Engineer: The target is a TfoX-like protein with this sequence: MAYDQGLAELLRDDLDGRPGISEQEMFGGLAFMLFGNMLCGVTSHGAMFRVGKDRQAEAMEIPGTGPMEFTGKPMGGMVSASDETMADEEARGTLLALALAHAEDLPAK

The starting design is a 67-residue minibinder: MSIIEKIFKKHKKVFEENKEDIAKNPEYFIQLLDLLAMQDGIDFDEIYLENKEVIEKLRKKFVKSLQ

Computed backbone of the complex, before any changes:
Amino acid sequence: MAYDQGLAELLRDDLDGRPGISEQEMFGGLAFMLFGNMLCGVTSHGAMFRVGKDRQAEAMEIPGTGPMEFTGKPMGGMVSASDETMADEEARGTLLALALAHAEDLPAK
Amino acid sequence: MSIIEKIFKKHKKVFEENKEDIAKNPEYFIQLLDLLAMQDGIDFDEIYLENKEVIEKLRKKFVKSLQ
């Protein structure tokens, strides 16, 4: 109820069959986890991707992306994506690839 | 005081606001720490393995305090 089910389904389909993926409702939204690390998700404000600080500038070159906040404070390394960006399979896929590249270097949790 | 304990104390209200979700799924505690560390500019992944015991102790103590 607190997040767009259509956006959640898009991400769920993109990640289908990938080992280590789980879903966790938290913070009023839905997070997709890769081996216990947040990869991407959907909030009441749309989709977000955890690309890390080193990839954030690259991710934000994609039209319709922007910075993220949690509890009213900025979140470095997180990028929001507009509904139009999420509907663009190529743009969405690029964001997901950046998030996956970041997550590959994280310890399992 | 460890850096994990500093993050927890700084953001204690956020943990309290999420206590029901943490009680149902204790892994939520770790994810909340990760997000709040990120917000504080702290690389949680860099400190996770060396602080794993402190994290688990705090999680158990917090969950126990909810009962």
């Amino acid at each position: 109820m607190a997040y767009d089910q259509g956006l959640a389904e898009l991400l769920r389909d993109d990640l289908d069959g990938r080992p280590g993926i789980s879903e966790q409702e938290m913070f009023g939204g839905l997070a997709f986890m890769l081996f216990g690390n947040m990869l991407c998700g959907v909030t009441s404000h749309g989709a977000m991707f955890r690309v890390g600080k080193d990839r954030q500038a690259e991710a934000m070159e994609i039209p319709g992306t922007g910075p993220m906040e949690f509890t009213g404070k900025p979140m470095g390394g997180m990028v929001s994506a507009s509904d139009e960006t999420m509907a663009d399979e190529e743009a969405r896929g690029t964001l997901l690839a950046l998030a996956l590249a970041h997550a590959e270097d994280l310890p399992a949790k | 005081m460890s850096i994990i304990e500093k993050i927890f104390k700084k953001h204690k209200k956020v943990f309290e606001e999420n206590k029901e979700d943490i009680a149902k799924n204790p892994e939520y505690f770790i994810q909340l720490l990760d997000l709040l560390a990120m917000q504080d500019g702290i690389d949680f992944d860099e400190i996770y393995l060396e602080n794993k015991e402190v994290i688990e102790k705090l999680r158990k103590k917090f969950v126990k305090s909810l009962q």

What does the site look like?

Analyst: All structures and binding outcomes here are computed predictions, not measurements. The binder's second helix lies on a hydrophobic patch formed by the target's Met26, Phe27, Phe70 and Met75. Its Asp34 and, in the third helix, Asp45 form salt bridges with target Arg50, and Asp45 also pairs with target Lys109. Each mutant is compared with the reference, meaning the best design so far.

Engineer: What do Gln31→Met and Leu35→Ile do in the binder's second helix?

Analyst: The mutant ranks about level, so the start remains the reference. Met31 keeps glutamine's packing against target Met26 and Met33 but cannot make its hydrogen bond to the target's Gly36 backbone. Ile35 touches the same residues as leucine did, so neither swap finds a new partner.

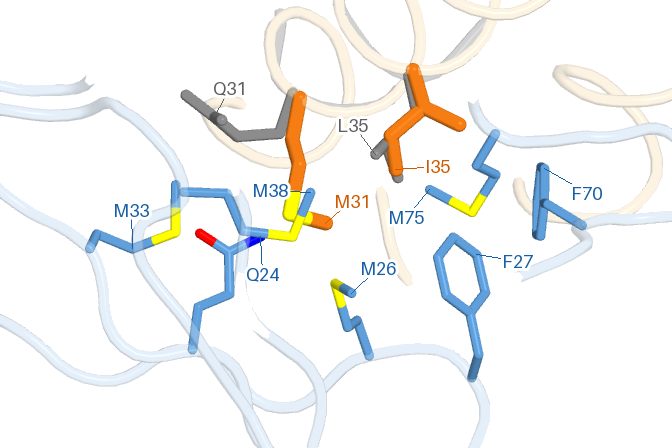
Gln31→Met and Leu35→Ile, with old side chains gray, new ones orange, and target residues including Met26, Met33 and Phe70 blue. These views use one predicted model apiece and draw its polar contacts as dashes; the text counts only contacts that most of the models share.

Engineer: And Asn18→Tyr in the first helix, with Leu35→Met?

Analyst: That ranks higher and becomes the reference. Asn18 touches only target Phe27, whereas tyrosine reaches Phe70 too. Met35 retains target Phe27, Phe70 and Met75 while leaving the target's Met38. An aromatic ring spanning both phenylalanines plausibly helps, though the swaps share the credit.

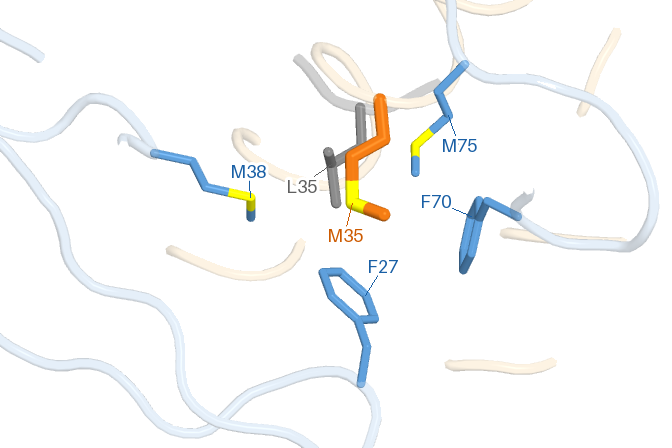
Leu35→Met beside target Phe27, Met38, Phe70 and Met75.

Engineer: What about Asp34→Trp and Asp45→Gln?

Analyst: It ranks far lower, and both are dropped. The aspartates pair with target Arg50, Asp45 also with target Lys109, and neither replacement is charged. The mutant cannot be placed reliably on the target, so lost charge pairing is only an inference, and tryptophan's bulk may contribute.

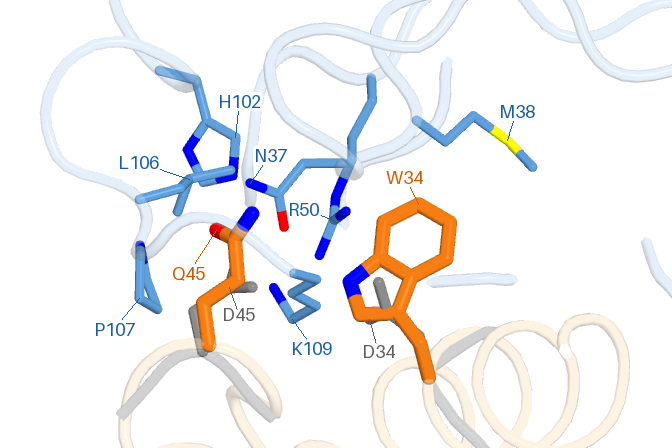
Asp34→Trp and Asp45→Gln, overlaid on the earlier design's pose, near target Arg50 and Lys109.

Engineer: How do Glu27→Gln and Tyr28→Ala fare, early in the second helix?

Analyst: They rank higher, and both carry forward. Glu27 only grazes target Gln24, while Gln27 hydrogen-bonds to the target's Lys109 backbone. Ala28 gives up tyrosine's contacts with target Glu25 and Met26 and rests against Phe27. The binder's Asp21 now packs against that phenylalanine and bonds to its backbone, which suggests that the smaller side chain makes room.

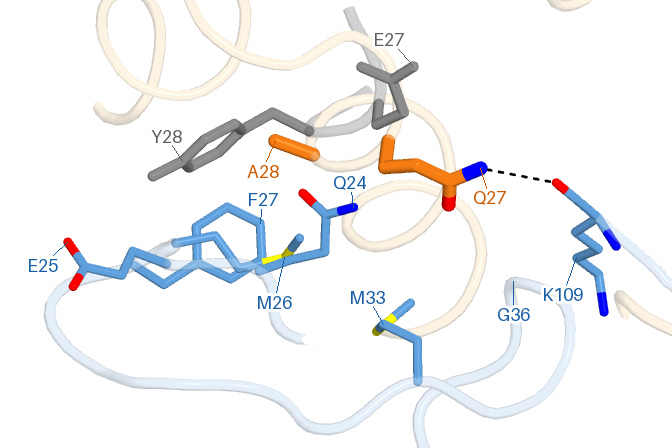
Tyr28→Ala and Glu27→Gln with target Gln24, Met26, Phe27 and Lys109.

Engineer: What happens with Glu16→Tyr in the first helix and Gln31→Ala?

Analyst: This mutant ranks higher and takes over as the reference. Position 16 has no lasting target contact either way. Ala31 loses glutamine's packing and its bond to target Gly36, merely brushing target Met26 and Phe27, while the binder's Ala28 gains contact with that methionine. A closer fit is possible, but the contacts do not clearly explain the gain.

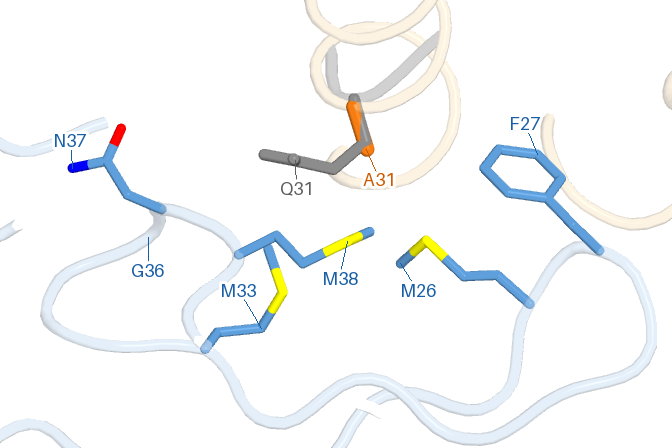
Gln31→Ala near target Met26, Phe27, Met33 and Gly36.

Engineer: Suppose Asp21→Glu, Ala28→Tyr, Met35→Leu and Asn51→Ser come together?

Analyst: The combination ranks lower and is set aside. Glu21, in the first helix, keeps the charge but loses aspartate's hold on target Met26 and Phe27, so length may matter. Tyr28 makes its own bond to the target's Phe27 backbone, Leu35 keeps methionine's partners, and loop position 51 stays off the interface. No single swap can be blamed.

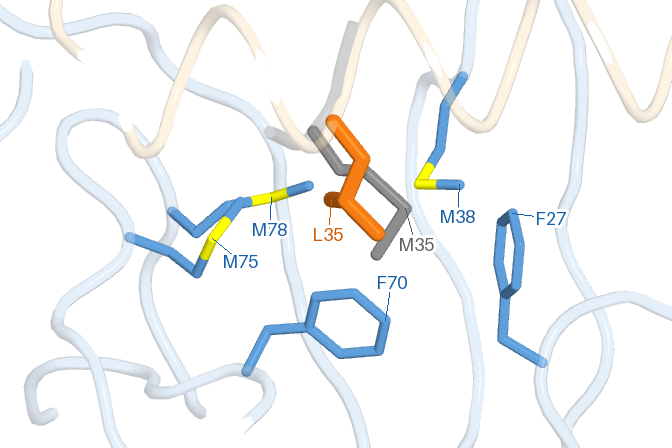
Met35→Leu among target Phe27, Phe70 and Met75.

Engineer: What of Gln27→Leu and Gln39→Trp, at opposite ends of the second helix?

Analyst: They rank lower, so the reference stands. Leu27 trades the bond to target Lys109 for packing against target Gln24 and Gly36. Trp39 replaces glutamine's backbone bonds to target Phe70 and Lys73 with packing and a bond to target Pro74. The binder's Val14, Leu36 and Met38 each lose a contact, perhaps because the large ring shifts the fit.

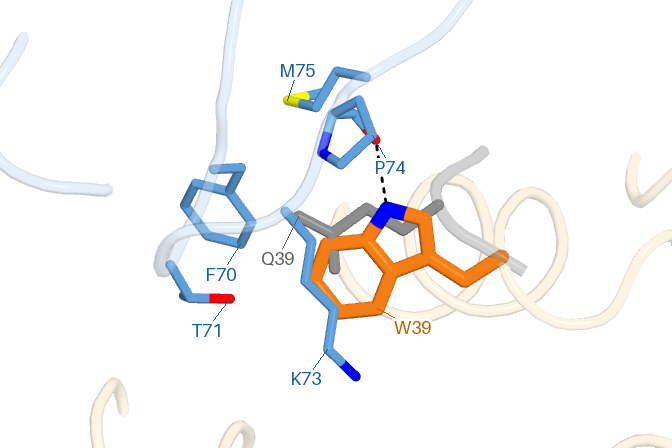
Gln39→Trp beside target Phe70, Lys73 and Pro74.

Engineer: And Tyr18→Asn, Ala28→Tyr and Met35→Leu, with Tyr48→Phe in the third helix?

Analyst: That mutant ranks far lower and is not kept. Asn18 no longer reaches target Phe70, and with tyrosine back at 28, the binder's Asp21 loses its contacts with target Met26 and Phe27. Leu35 keeps its partners and Phe48 still lies against target Lys109, so the visible losses cluster on the binder's first helix.

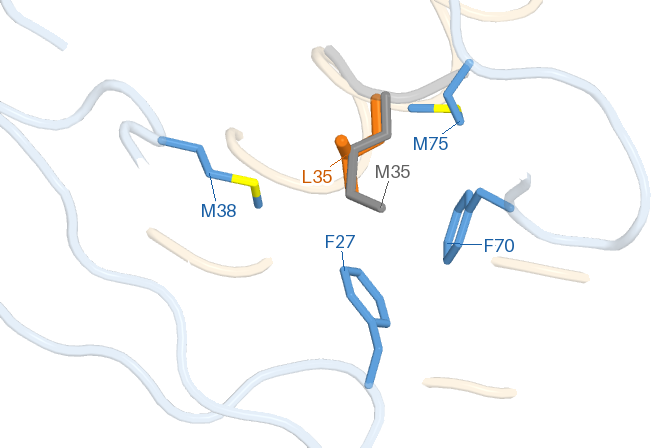
Met35→Leu with target Phe27, Met38, Phe70 and Met75.

Engineer: How about Tyr18→Asn, Asp21→Glu, Gln27→Gly and Ala28→Tyr?

Analyst: It also ranks far lower, leaving the reference unchanged. Asn18 gives up target Phe70, Glu21 leaves target Met26 and Phe27, and Gly27 has no side chain to bond with target Lys109. Glycine may also destabilize the helix. Tyr28, for all its size, touches only what alanine already does.

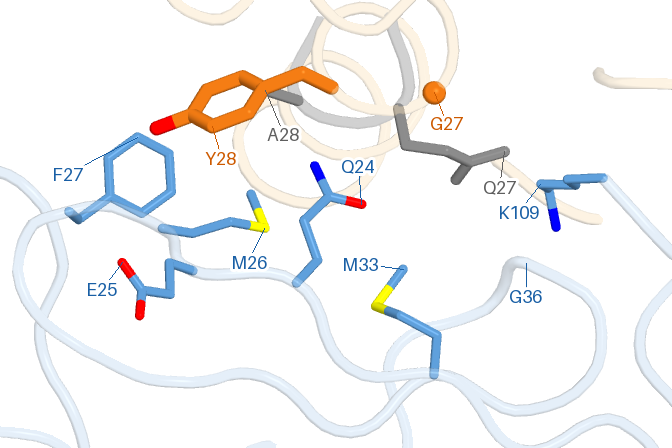
Ala28→Tyr and Gln27→Gly near target Gln24, Met26, Phe27 and Lys109.

Engineer: What comes of Ile7→Leu, Glu20→Lys, Gln39→Ile and Glu56→Lys?

Analyst: The set ranks higher and makes a new reference. Ile39 exchanges glutamine's hydrogen bonds for packing against target Phe70, Lys73 and Met75, and the binder's Met38 gains a backbone-to-backbone bond with target Gly76. A compact hydrophobic residue seems to suit this loop. Positions 7 and 20 in the first helix and 56 in the fourth make no lasting target contact, but could contribute indirectly.

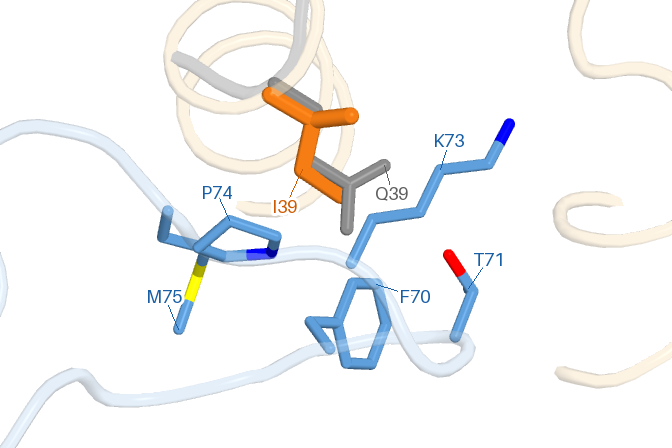
Gln39→Ile beside target Phe70, Lys73 and Met75.

Engineer: Where do Ala28→Leu and Tyr48→Gln land?

Analyst: Far lower in rank, and neither is retained. Leu28 touches target Met26 and Phe27 as alanine does, but the binder's Asp21 loses both, again suggesting crowding by a larger residue at 28. Gln48 hydrogen-bonds to target Lys109 in place of tyrosine's packing, which may be a poor exchange.

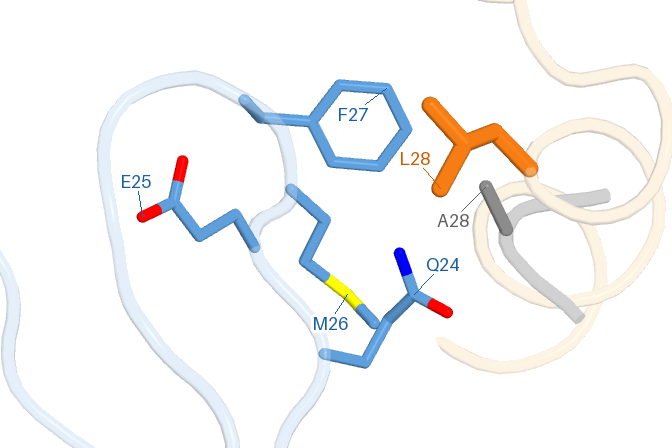
Ala28→Leu with target Gln24, Glu25, Met26 and Phe27.

Engineer: What about Asn25→Ile in the loop before the second helix, plus Met38→Tyr, Asp45→Glu and Tyr48→Ser?

Analyst: This ranks far lower and is discarded. In the reference, Asn25 bonds to target Gln24, the binder's Met38 nestles among target Arg50, Met75 and Met78, Asp45 makes its salt bridges, and Tyr48 lies against target Lys109. The mutant has no dependable modelled placement, so its contacts cannot show which change matters most.

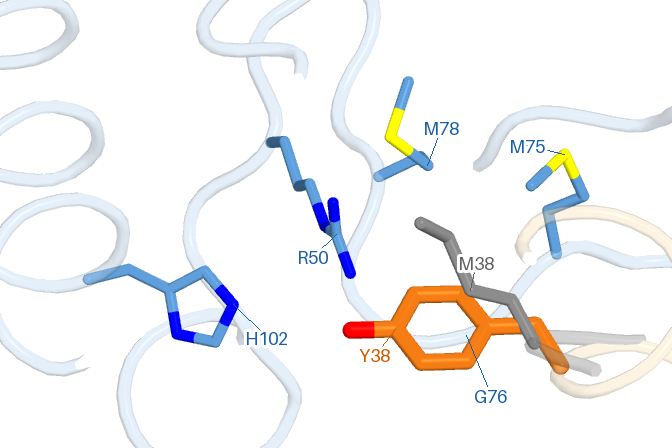
The binder's Met38→Tyr near target Arg50, Met75, Gly76 and Met78.

Engineer: And Asp21→Pro with Gln27→Met?

Analyst: The pair ranks far lower, so the reference holds. Proline cannot make aspartate's bond to the target's Phe27 backbone, and it loses the packing there and on target Met26. The binder's Ala28 also parts from that phenylalanine. Position 27, which in this reference rests against target Gln24, moves to target Gly36 and Lys109 as methionine.

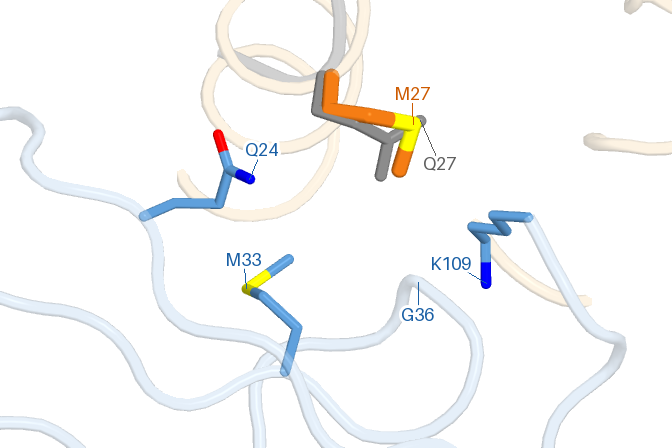
Gln27→Met among target Gln24, Met33, Gly36 and Lys109.

Engineer: How does Asp21→Tyr do alongside Tyr48→Glu?

Analyst: It ranks far lower, and neither swap stays. Tyr21 still touches target Phe27 but lacks the backbone bond and the contact with target Met26. Glu48 loses target Lys109 altogether despite their opposite charges, so an acid near a lysine does not guarantee a salt bridge.

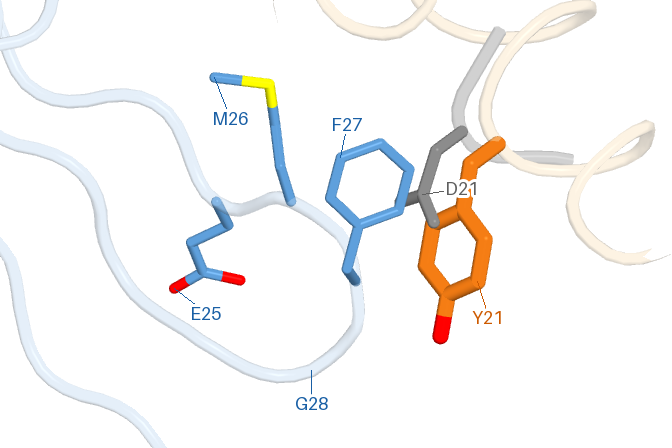
Asp21→Tyr beside target Glu25, Met26, Phe27 and Gly28.

Engineer: What do Tyr18→Asn, Ala28→Tyr, Ile39→Gln and Tyr48→Phe give?

Analyst: A mutant that ranks lower and is not adopted. Positions 18 and 39 both lose target Phe70, as does the binder's Val14. Gln39 bonds to target Thr71 but leaves target Met75. Tyr28 adds target Gln24 while the binder's Asp21 loses target Met26, and Phe48 keeps tyrosine's contact. Thinner coverage of the hydrophobic patch is a plausible cause.

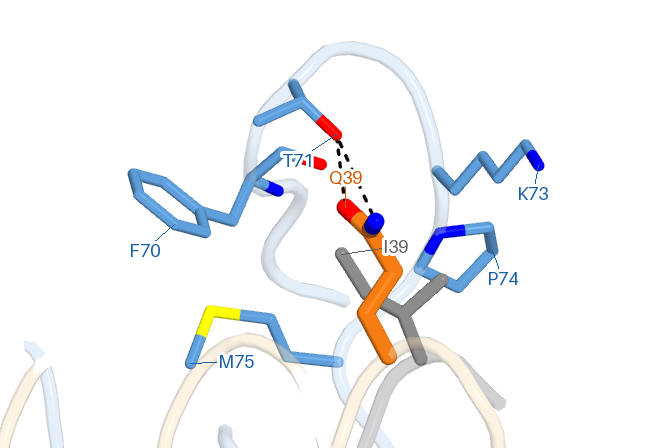
Ile39→Gln with target Phe70, Thr71, Lys73 and Met75.

Engineer: What about Asp21→Pro with Gly41→Gln, in the loop after the second helix?

Analyst: That ranks lower, and the reference stays. Pro21 again lets go of target Met26 and Phe27, and Gln41 loses glycine's faint contact with target Lys53. The binder's Met38 also separates from target Met75 and Gly76. Both proline mutants point toward a role for Asp21, though neither isolates it.

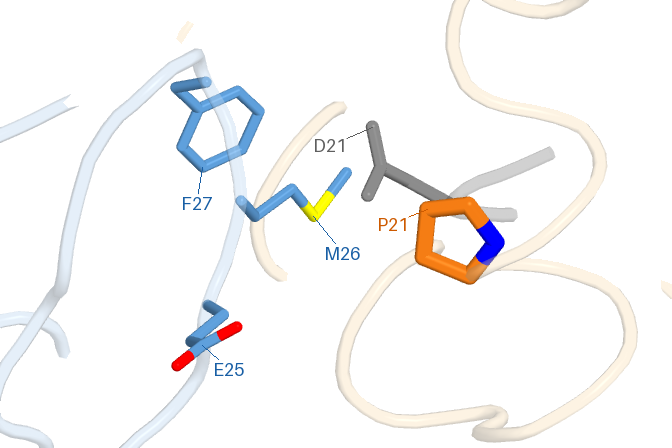
Asp21→Pro near target Glu25, Met26 and Phe27.

Engineer: And Gln27→Arg with Met35→Leu?

Analyst: The mutant ranks lower and is dropped. Arg27 leaves target Gln24 to bond with the target's Lys109 backbone, while Leu35 keeps methionine's partners and adds the target's Met38. The cost may lie nearby, where the binder's Ile30 loses target Lys109 and its Met38 loses the bond to target Gly76.

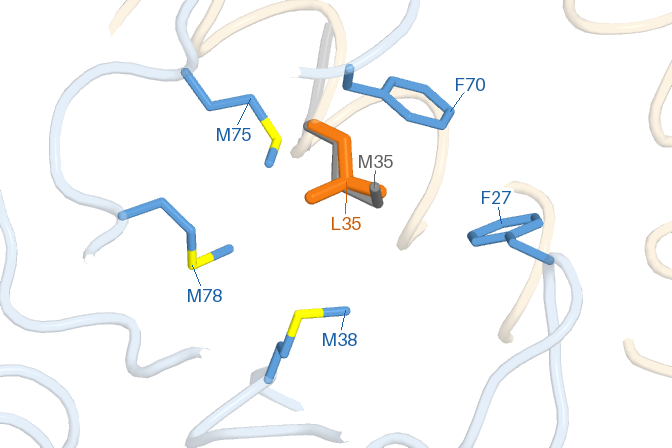
Met35→Leu beside target Phe27, Met38, Phe70 and Met75.

Engineer: Which design is best overall?

Analyst: The one carrying Ile7→Leu, Glu16→Tyr, Asn18→Tyr, Glu20→Lys, Glu27→Gln, Tyr28→Ala, Gln31→Ala, Leu35→Met, Gln39→Ile and Glu56→Lys. It ranks far higher than the start, and its interface is predicted with confidence. Its sequence is: MSIIEKLFKKHKKVFYEYKKDIAKNPQAFIALLDMLAMIDGIDFDEIYLENKEVIKKLRKKFVKSLQ

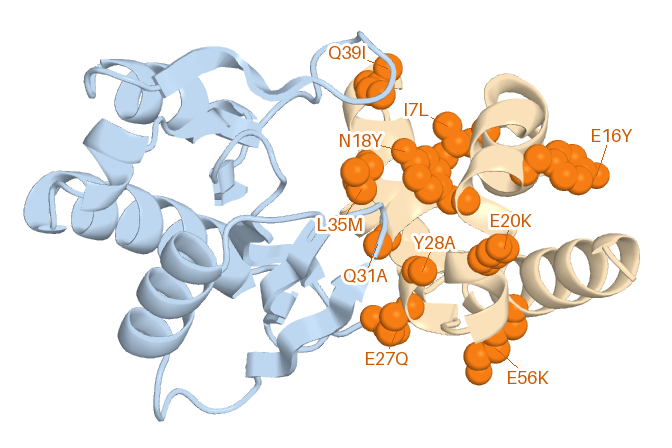
The whole final complex, with the target pale blue, the binder pale orange, and side chains that differ from the start as orange spheres.

Engineer: So what does this target want from a binder?

Analyst: The predictions favor hydrophobic cover over target Phe27, Phe70 and Met75, supplied by the binder's aromatic Tyr18 and its Leu32, Met35 and Ile39. Beside target Met26 and Phe27 they favor small residues at binder positions 28 and 31, with a short aspartate at 21 bonding to the target backbone. Across the site, they favor keeping the binder's Asp34 and Asp45 paired with target Arg50, its Met38 beside target Gly76, and its Tyr48 ring against target Lys109. Glutamine is the preferred residue among those tried at binder position 27.

They disfavor bulk at binder position 28, tryptophan at 39, removing the salt-bridging acids, replacing Asp21, and losing the ring at 48. Because every mutant combines swaps, each of these single-position preferences remains an inference.